Engineer: The target is a hydrophobin from Mycena, possibly just one domain of it: MFNSKALLASTLAALVSFTVASPAKPSPDAGTTVTACTGSFGTGCLPVSVSFGVCTNLNDALSGEVTSVNVPDGLICTFFEGFGCSDAHISLQQGTYDFRFTNPFFDKQAHSLNCSPQ

The starting binder is a nanobody, numbered sequentially along its chain: QVQLQESGGGLVQAGGSLRLSCAASGRTDSLFAMGWFRQAPGKEREFVTAISWSDGRTNYADSVKGRFTISRDNAKNTAYLQMNSLKPEDTAVYYCAGFPPTTYLAGEENLYWGQGTQVTVSS

Predicted starting complex, target first:
Amino acid sequence: MFNSKALLASTLAALVSFTVASPAKPSPDAGTTVTACTGSFGTGCLPVSVSFGVCTNLNDALSGEVTSVNVPDGLICTFFEGFGCSDAHISLQQGTYDFRFTNPFFDKQAHSLNCSPQ
Amino acid sequence: QVQLQESGGGLVQAGGSLRLSCAASGRTDSLFAMGWFRQAPGKEREFVTAISWSDGRTNYADSVKGRFTISRDNAKNTAYLQMNSLKPEDTAVYYCAGFPPTTYLAGEENLYWGQGTQVTVSS
Repeated sequence: MFNSKALLASTLAALVSFTVASPAKPSPDAGTTVTACTGSFGTGCLPVSVSFGVCTNLNDALSGEVTSVNVPDGLICTFFEGFGCSDAHISLQQGTYDFRFTNPFFDKQAHSLNCSPQ
Repeated sequence: QVQLQESGGGLVQAGGSLRLSCAASGRTDSLFAMGWFRQAPGKEREFVTAISWSDGRTNYADSVKGRFTISRDNAKNTAYLQMNSLKPEDTAVYYCAGFPPTTYLAGEENLYWGQGTQVTVSS
């Protein structure tokens, strides 16, 4: 039996790809601590650990209870009425804020935040 | 560029009522809200209430909820505070406040303030 199936030339192109190891992309896990308080700044304060660009839900002690915050130097933080960074929001650059004076309708309304370098 | 003028304070017996007014003049279109704070002798100034210029949304301190009502007359650029069921603990100087949009604001020094009006509630 003649096998006349021409072997399509298996062109053995050994593509030896020499990849220079690229530096790993920077992780987005850089973060800091934002201070949130249930009263005037200095009253009922707790640290809130945040990762930059990542939504953080406030814990039970702070969720719907925040009256004042400190946003660390070089950051902007957006505070949201809903969990998971949903619903109405305000964006605050670095500084100390008492919502009763600066944003009276947001007092005791925040449930989540998202912070990024400015 | 915003001037605030309070009126309506005075002496009242416990259980009584007073109505405060705050007339705004000047660049009033730079405000997003108006409200009242109060300060008793030896105490820090405390938030009482605020009302939104655009939609009438309100917020009240827990100590005054159900007794105080804020309202606004857009035509007169005036906010009103109806104070009912007054208690001796309500005795304070009441300050009208105008809230400008925040940019770098941290506290009370960034608000427009009226001169204050005394409310005294006798037992």

Analyst: All structures and binding outcomes here are computed by a model, and none is measured.

Engineer: The first candidate changes the binder's Tyr104 to Phe, in CDR3. The tyrosine has no steady contact with the target. What happens?

Analyst: The mutation is predicted to be tolerated, without gain, so the starting design remains the incumbent, the best so far. Phe104 only grazes target Tyr97, and the missing hydroxyl apparently matters little.

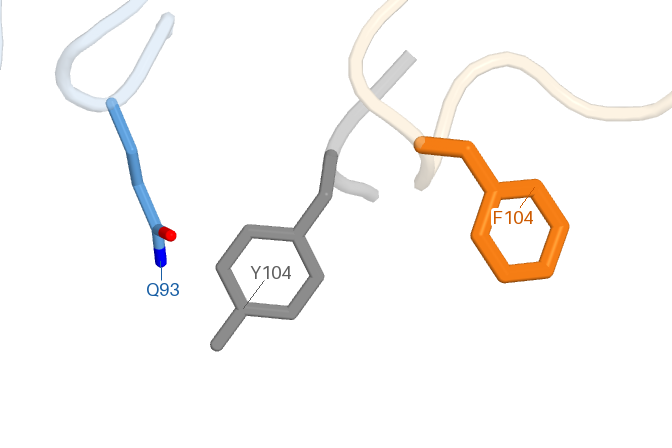
Tyr104 to Phe with target Gln93, showing the old side chain in gray, the new in orange and the target in blue. In every panel, a dashed line is a polar contact in that particular model; the description keeps to bonds found in a majority of the models.

Engineer: What about Ala33 to Met, in CDR1, with Tyr104 to Leu? Ala33 packs against target Phe105.

Analyst: That pair is predicted to be damaging and is dropped. No reliable binding pose emerges. Methionine may be too bulky beside Phe105, though the leucine could also contribute.

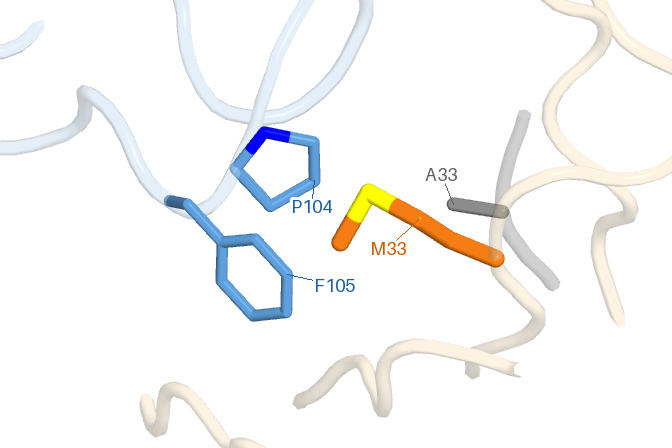
Ala33 to Met, with target Pro104 and Phe105.

Engineer: In CDR3, Glu108 and Leu111 both rest against target Phe101. How about Glu108 to Ile and Leu111 to Gly?

Analyst: The prediction is that they are damaging, and the incumbent stays. The binder has no convincing placement. Glycine removes a hydrophobic side chain and isoleucine reshapes another contact, so either might disturb the fit around Phe101.

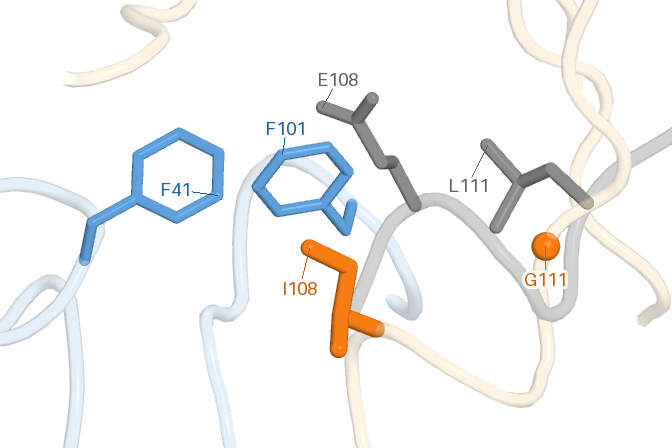
Glu108 to Ile and Leu111 to Gly, with target Phe41 and Phe101.

Engineer: Take Tyr104 to Ile with Leu105 to Thr. The tyrosine lacks a steady partner, and the CDR3 leucine brushes target Thr96 and Thr102.

Analyst: These are predicted to be tolerated, though not enough to replace the incumbent. Ile104 packs against target Tyr97, while Thr105 skims Thr96 and Tyr97. An added contact need not bring a predicted gain.

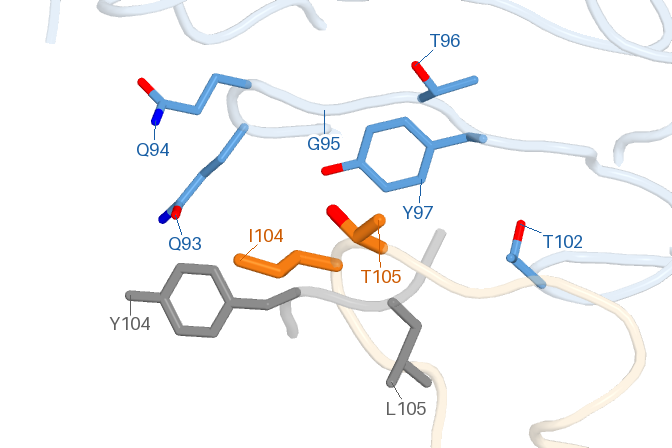
Tyr104 to Ile and Leu105 to Thr, with the target's Gln93 to Tyr97 stretch and Thr102.

Engineer: And Phe99 to Arg with Leu105 to Val? Phe99, in CDR3, sits against target Phe101 and Pro104, while Leu105 makes only those light contacts.

Analyst: This candidate is predicted to be damaging, so it is set aside. Its pose is uncertain. Putting a charge between hydrophobic rings is a plausible cause, but the arginine is not tested alone.

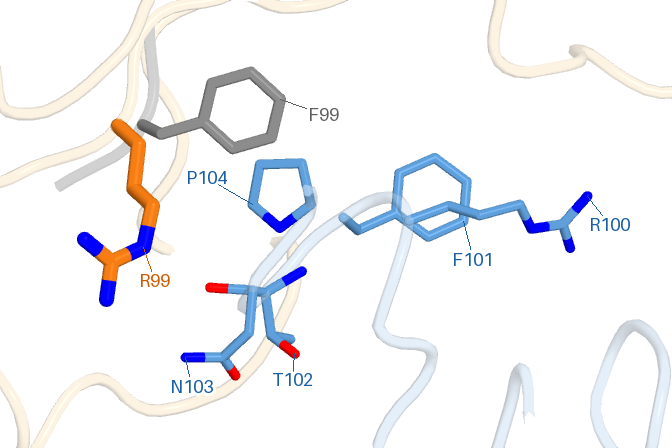
Phe99 to Arg, laid onto the earlier design's pose, with target Arg100 through Pro104.

Engineer: Next is Asn59 to Asp with Leu111 to Phe. Asn59, in CDR2, hydrogen-bonds to the backbone of target Pro104, and Leu111 contacts target Phe101.

Analyst: Together they are predicted to be damaging, and neither is kept. No dependable pose results. Aspartate cannot donate a hydrogen bond as asparagine does, and phenylalanine may crowd Phe101. Either could explain it.

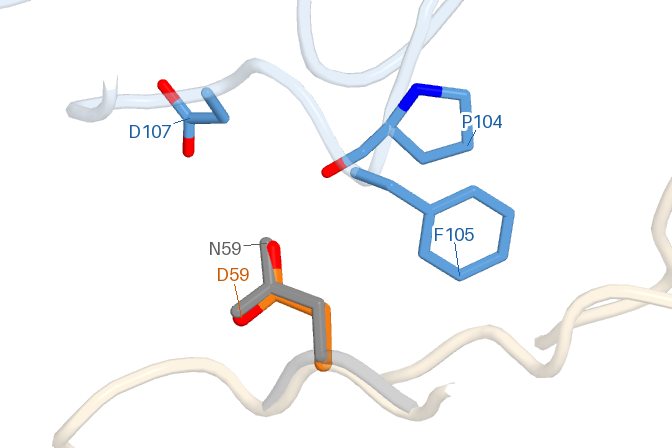
Asn59 to Asp, laid onto the earlier design's pose, with target Pro104, Phe105 and Asp107.

Engineer: What does Ile51 to Met do? This CDR2 residue just reaches target Phe105.

Analyst: It is predicted to be neutral, leaving the incumbent in place. Methionine makes the same faint contact, which suggests that one hydrophobic side chain serves about as well as the other.

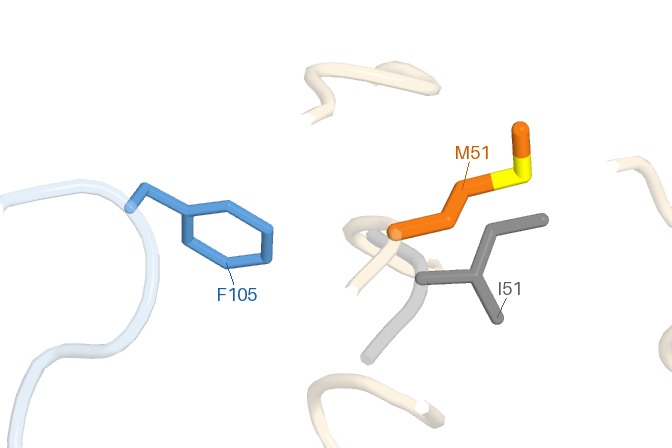
Ile51 to Met, with target Phe105.

Engineer: Gly107, in CDR3, lightly touches target Phe101 and Thr102. What comes of Gly107 to Leu?

Analyst: The larger residue is predicted to be tolerated, but brings no benefit and is not retained. Leucine finds no steady target contact, so its hydrophobic surface probably goes unused.

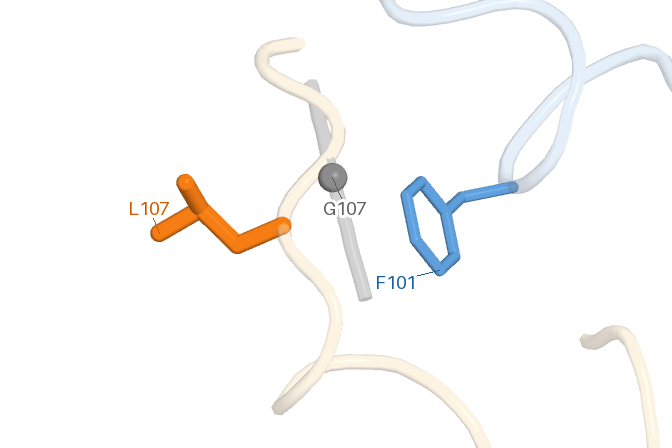
Gly107 to Leu, with target Phe101.

Engineer: Consider Phe32 to Tyr with Thr103 to Leu. Phe32, in CDR1, lies against target Pro104 and Phe105, whereas Thr103, in CDR3, has no regular partner.

Analyst: Both together are predicted to be tolerated, with no change of incumbent. Tyr32 keeps Phe105 but loses Pro104, and Leu103 grazes target Leu92, Tyr97 and Thr102. Keeping an aromatic ring at 32 may preserve the useful packing.

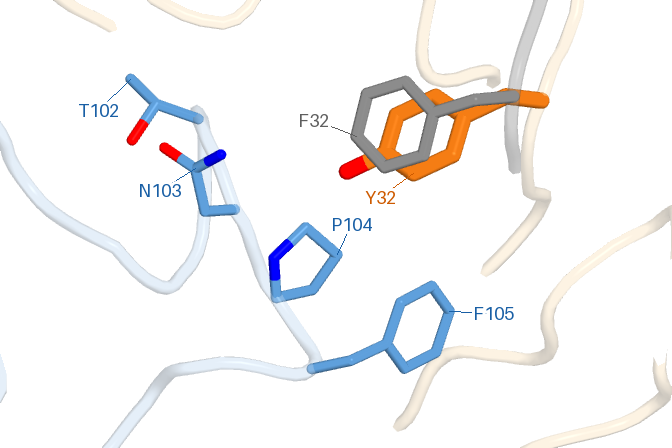
Phe32 to Tyr, with target Thr102 through Phe105.

Engineer: How do Phe99 to Ser and Leu111 to Met fare? Both original residues contact target Phe101, and Phe99 also meets Pro104.

Analyst: The combination is predicted to be damaging and goes no further. It yields no trustworthy pose. Serine could leave a hollow where the ring sat, though methionine might also fit poorly.

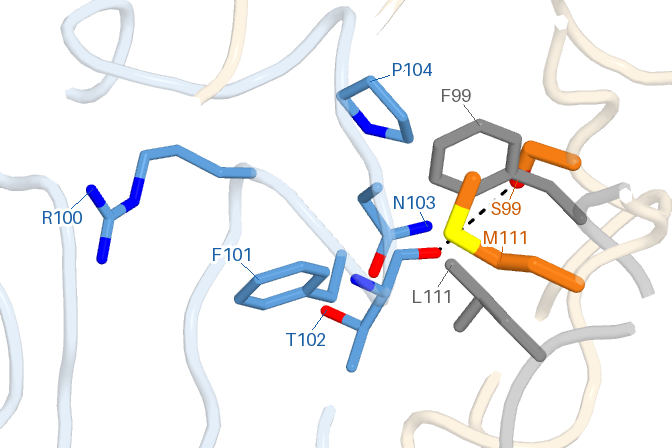
Phe99 to Ser and Leu111 to Met, with target Arg100 through Pro104.

Engineer: Now Ser52 to Asp with Ala106 to Gly. Ser52, in CDR2, packs against target Phe105. Ala106, in CDR3, skims target Thr96, Tyr97, Asp98 and Thr102.

Analyst: They are predicted to be tolerated, about level with the incumbent, which stays. Asp52 still meets Phe105, and Gly106 brushes only Thr102. Binder Arg57 loses its hydrogen bond to the Phe105 backbone, suggesting that bond is dispensable.

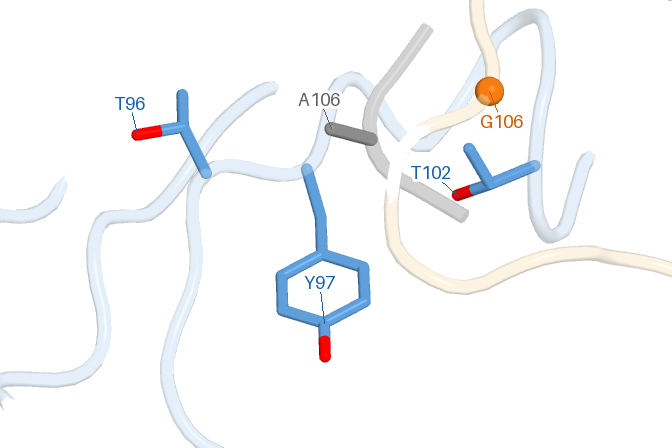
Ala106 to Gly, with target Thr96, Tyr97 and Thr102.

Engineer: What about Arg57 to Lys with Phe99 to Tyr? Arg57, in CDR2, forms a salt bridge with target Glu81, packs against Phe105 and bonds to its backbone. Phe99 contacts target Phe101 and Pro104.

Analyst: This pair is predicted to be advantageous and becomes the incumbent. Lys57 keeps the salt bridge and packing, without the backbone bond. Tyr99 keeps the ring's contacts and adds a hydrogen bond to the backbone of target Arg100. That added anchor is an appealing explanation, but the mutations arrive together.

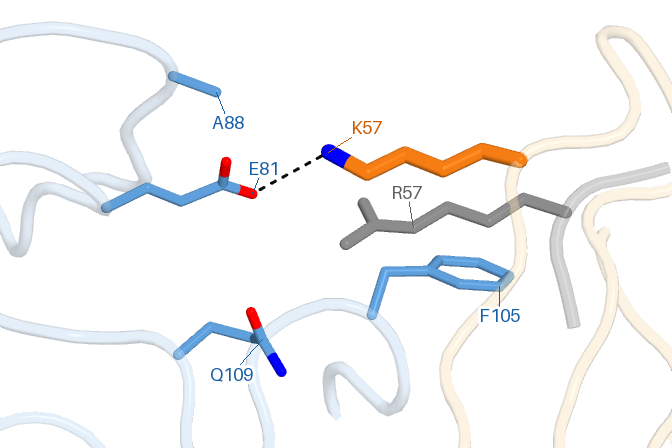
Arg57 to Lys, with target Glu81, Ala88, Phe105 and Gln109.

Engineer: On that background, what about Asn59 to Val? The asparagine now hydrogen-bonds to target Gln109 and the backbones of Pro104 and Asp107, and touches Phe105.

Analyst: Valine is predicted to be advantageous, giving a new incumbent. It trades those bonds for packing against Pro104 and Phe105. Binder Trp113 gains contact with target Phe101, while Lys57 loses its salt bridge. The likely lesson is that this nonpolar patch suits a compact hydrophobic neighbor, since polar groups must shed water to bind.

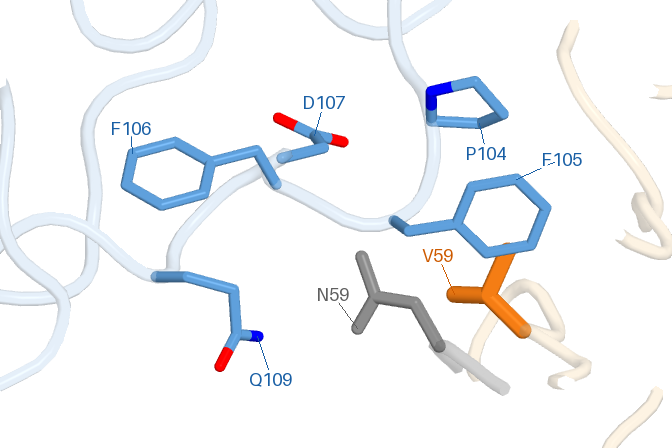
Asn59 to Val, with target Pro104 through Asp107 and Gln109.

Engineer: Then comes Ile51 to Thr with Tyr99 to Phe. Ile51 grazes target Phe105. Tyr99 bonds to the target's Arg100 backbone and packs against Phe101 and Pro104.

Analyst: These are predicted to be severely damaging, so the incumbent holds. Thr51 still grazes Phe105 and Phe99 still packs, but the hydrogen bond is gone. That supports a role for the hydroxyl, although threonine could also unsettle CDR2.

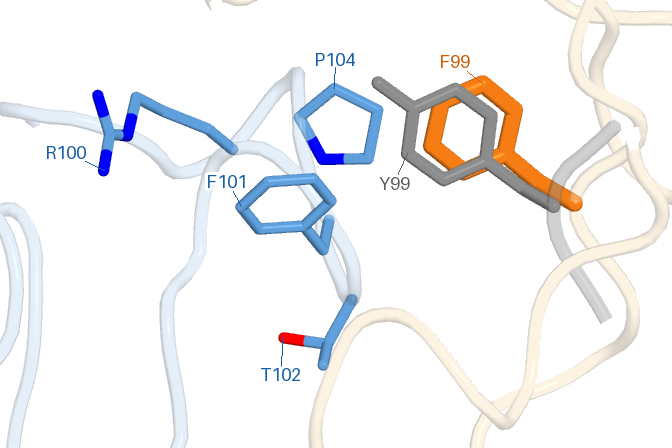
Tyr99 to Phe, with target Arg100, Phe101, Thr102 and Pro104.

Engineer: How about Thr58 to Ile with Leu105 to Ala? Thr58, in CDR2, brushes target Phe105, and Leu105 lightly meets target Thr96, Tyr97 and Thr102.

Analyst: The candidate is predicted to be advantageous, and both mutations carry forward. Ile58 remains a marginal contact. Ala105 packs against target Gly95, Thr96 and Tyr97, and binder Ala106 gains a backbone-to-backbone hydrogen bond with Thr96. A smaller side chain may let CDR3 approach that strand, though isoleucine's share is unknown.

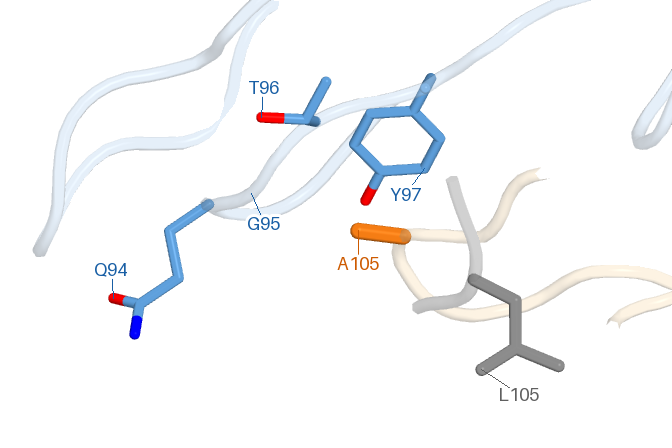
Leu105 to Ala, with the old binder laid onto the new pose and target Gln94 through Tyr97.

Engineer: And Ser52 to Gly with Leu111 to Phe? They contact target Phe105 and Phe101, respectively.

Analyst: The predicted effect is strongly damaging, and both are discarded. No credible pose remains. Glycine may loosen CDR2, or phenylalanine may fit badly. Every candidate replacing Leu111 has fared worse, but always with a second mutation.

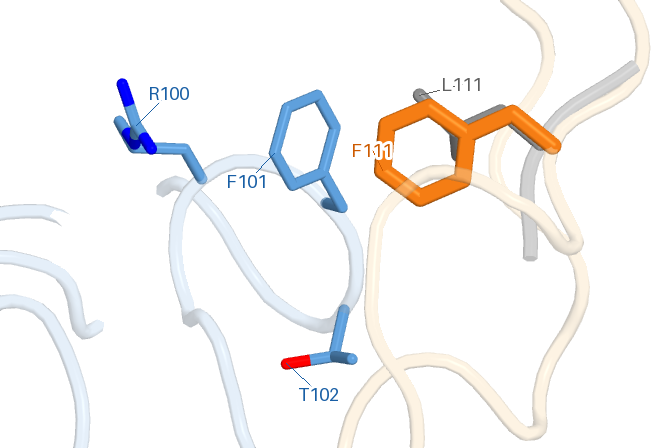
Leu111 to Phe, laid onto the earlier design's pose, with target Arg100, Phe101 and Thr102.

Engineer: What of Phe32 to Gln with Thr102 to Val? Phe32 rests against target Phe105, and the binder's Thr102, in CDR3, against the target's own Thr102.

Analyst: That is predicted to be damaging, and the incumbent stands. Gln32 has no steady contact, while Val102 packs against target Tyr97 and Thr102. Losing the aromatic ring probably costs more than valine returns, though the effects are not separated.

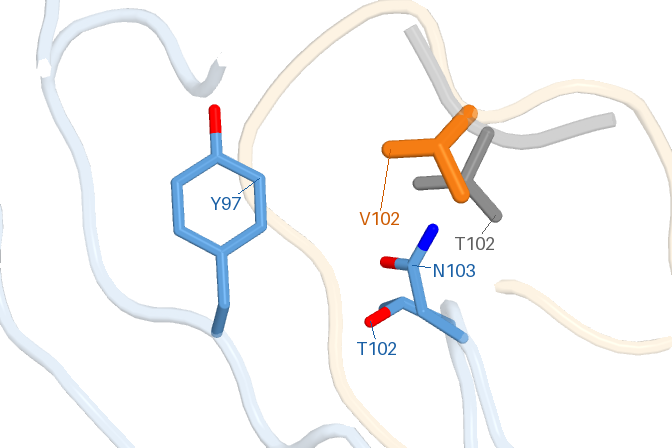
Thr102 to Val, with target Tyr97, Thr102 and Asn103.

Engineer: Which design comes out best overall?

Analyst: The one carrying Arg57 to Lys, Thr58 to Ile, Asn59 to Val, Phe99 to Tyr and Leu105 to Ala. It is predicted to be far better than the start, with moderate confidence in its interface. Its sequence is: QVQLQESGGGLVQAGGSLRLSCAASGRTDSLFAMGWFRQAPGKEREFVTAISWSDGKIVYADSVKGRFTISRDNAKNTAYLQMNSLKPEDTAVYYCAGYPPTTYAAGEENLYWGQGTQVTVSS

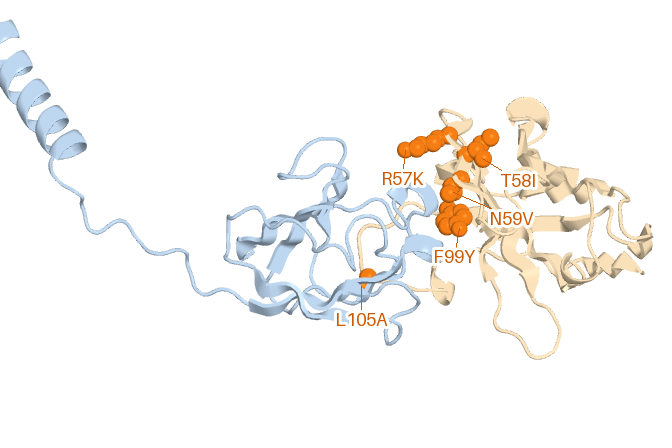
The final complex, with the target pale blue, the binder pale orange and side chains differing from the start as orange spheres.

Engineer: So what does this target want from a binder?

Analyst: The predictions favor close, largely nonpolar packing around its Phe101, Pro104 and Phe105. Binder Phe32, Ala33, Phe47, Ala50, Ser52, Lys57 and Val59 cover the Pro104 and Phe105 patch. A compact hydrophobic residue is favored at 59, and probably an aromatic ring at 32. Binder Phe37, Glu108, Leu111 and Trp113 surround target Phe101, with tyrosine preferred at 99, where it both packs and bonds to the target's Arg100 backbone.

Other hydrogen bonds also use the target's backbone: binder Asn110 reaches Phe101, and Ala106 reaches Thr96 and Asp98, perhaps helped by a small residue at 105. The salt bridge to target Glu81 appears dispensable, and added hydrophobic bulk at binder 103 or 107 shows no predicted benefit.

With the caution that the evidence comes from paired mutations, the predictions favor avoiding bulk at binder 33, glycine at 52, aspartate at 59, loss of the ring at 32, loss of the ring or hydroxyl at 99, and replacement of Leu111.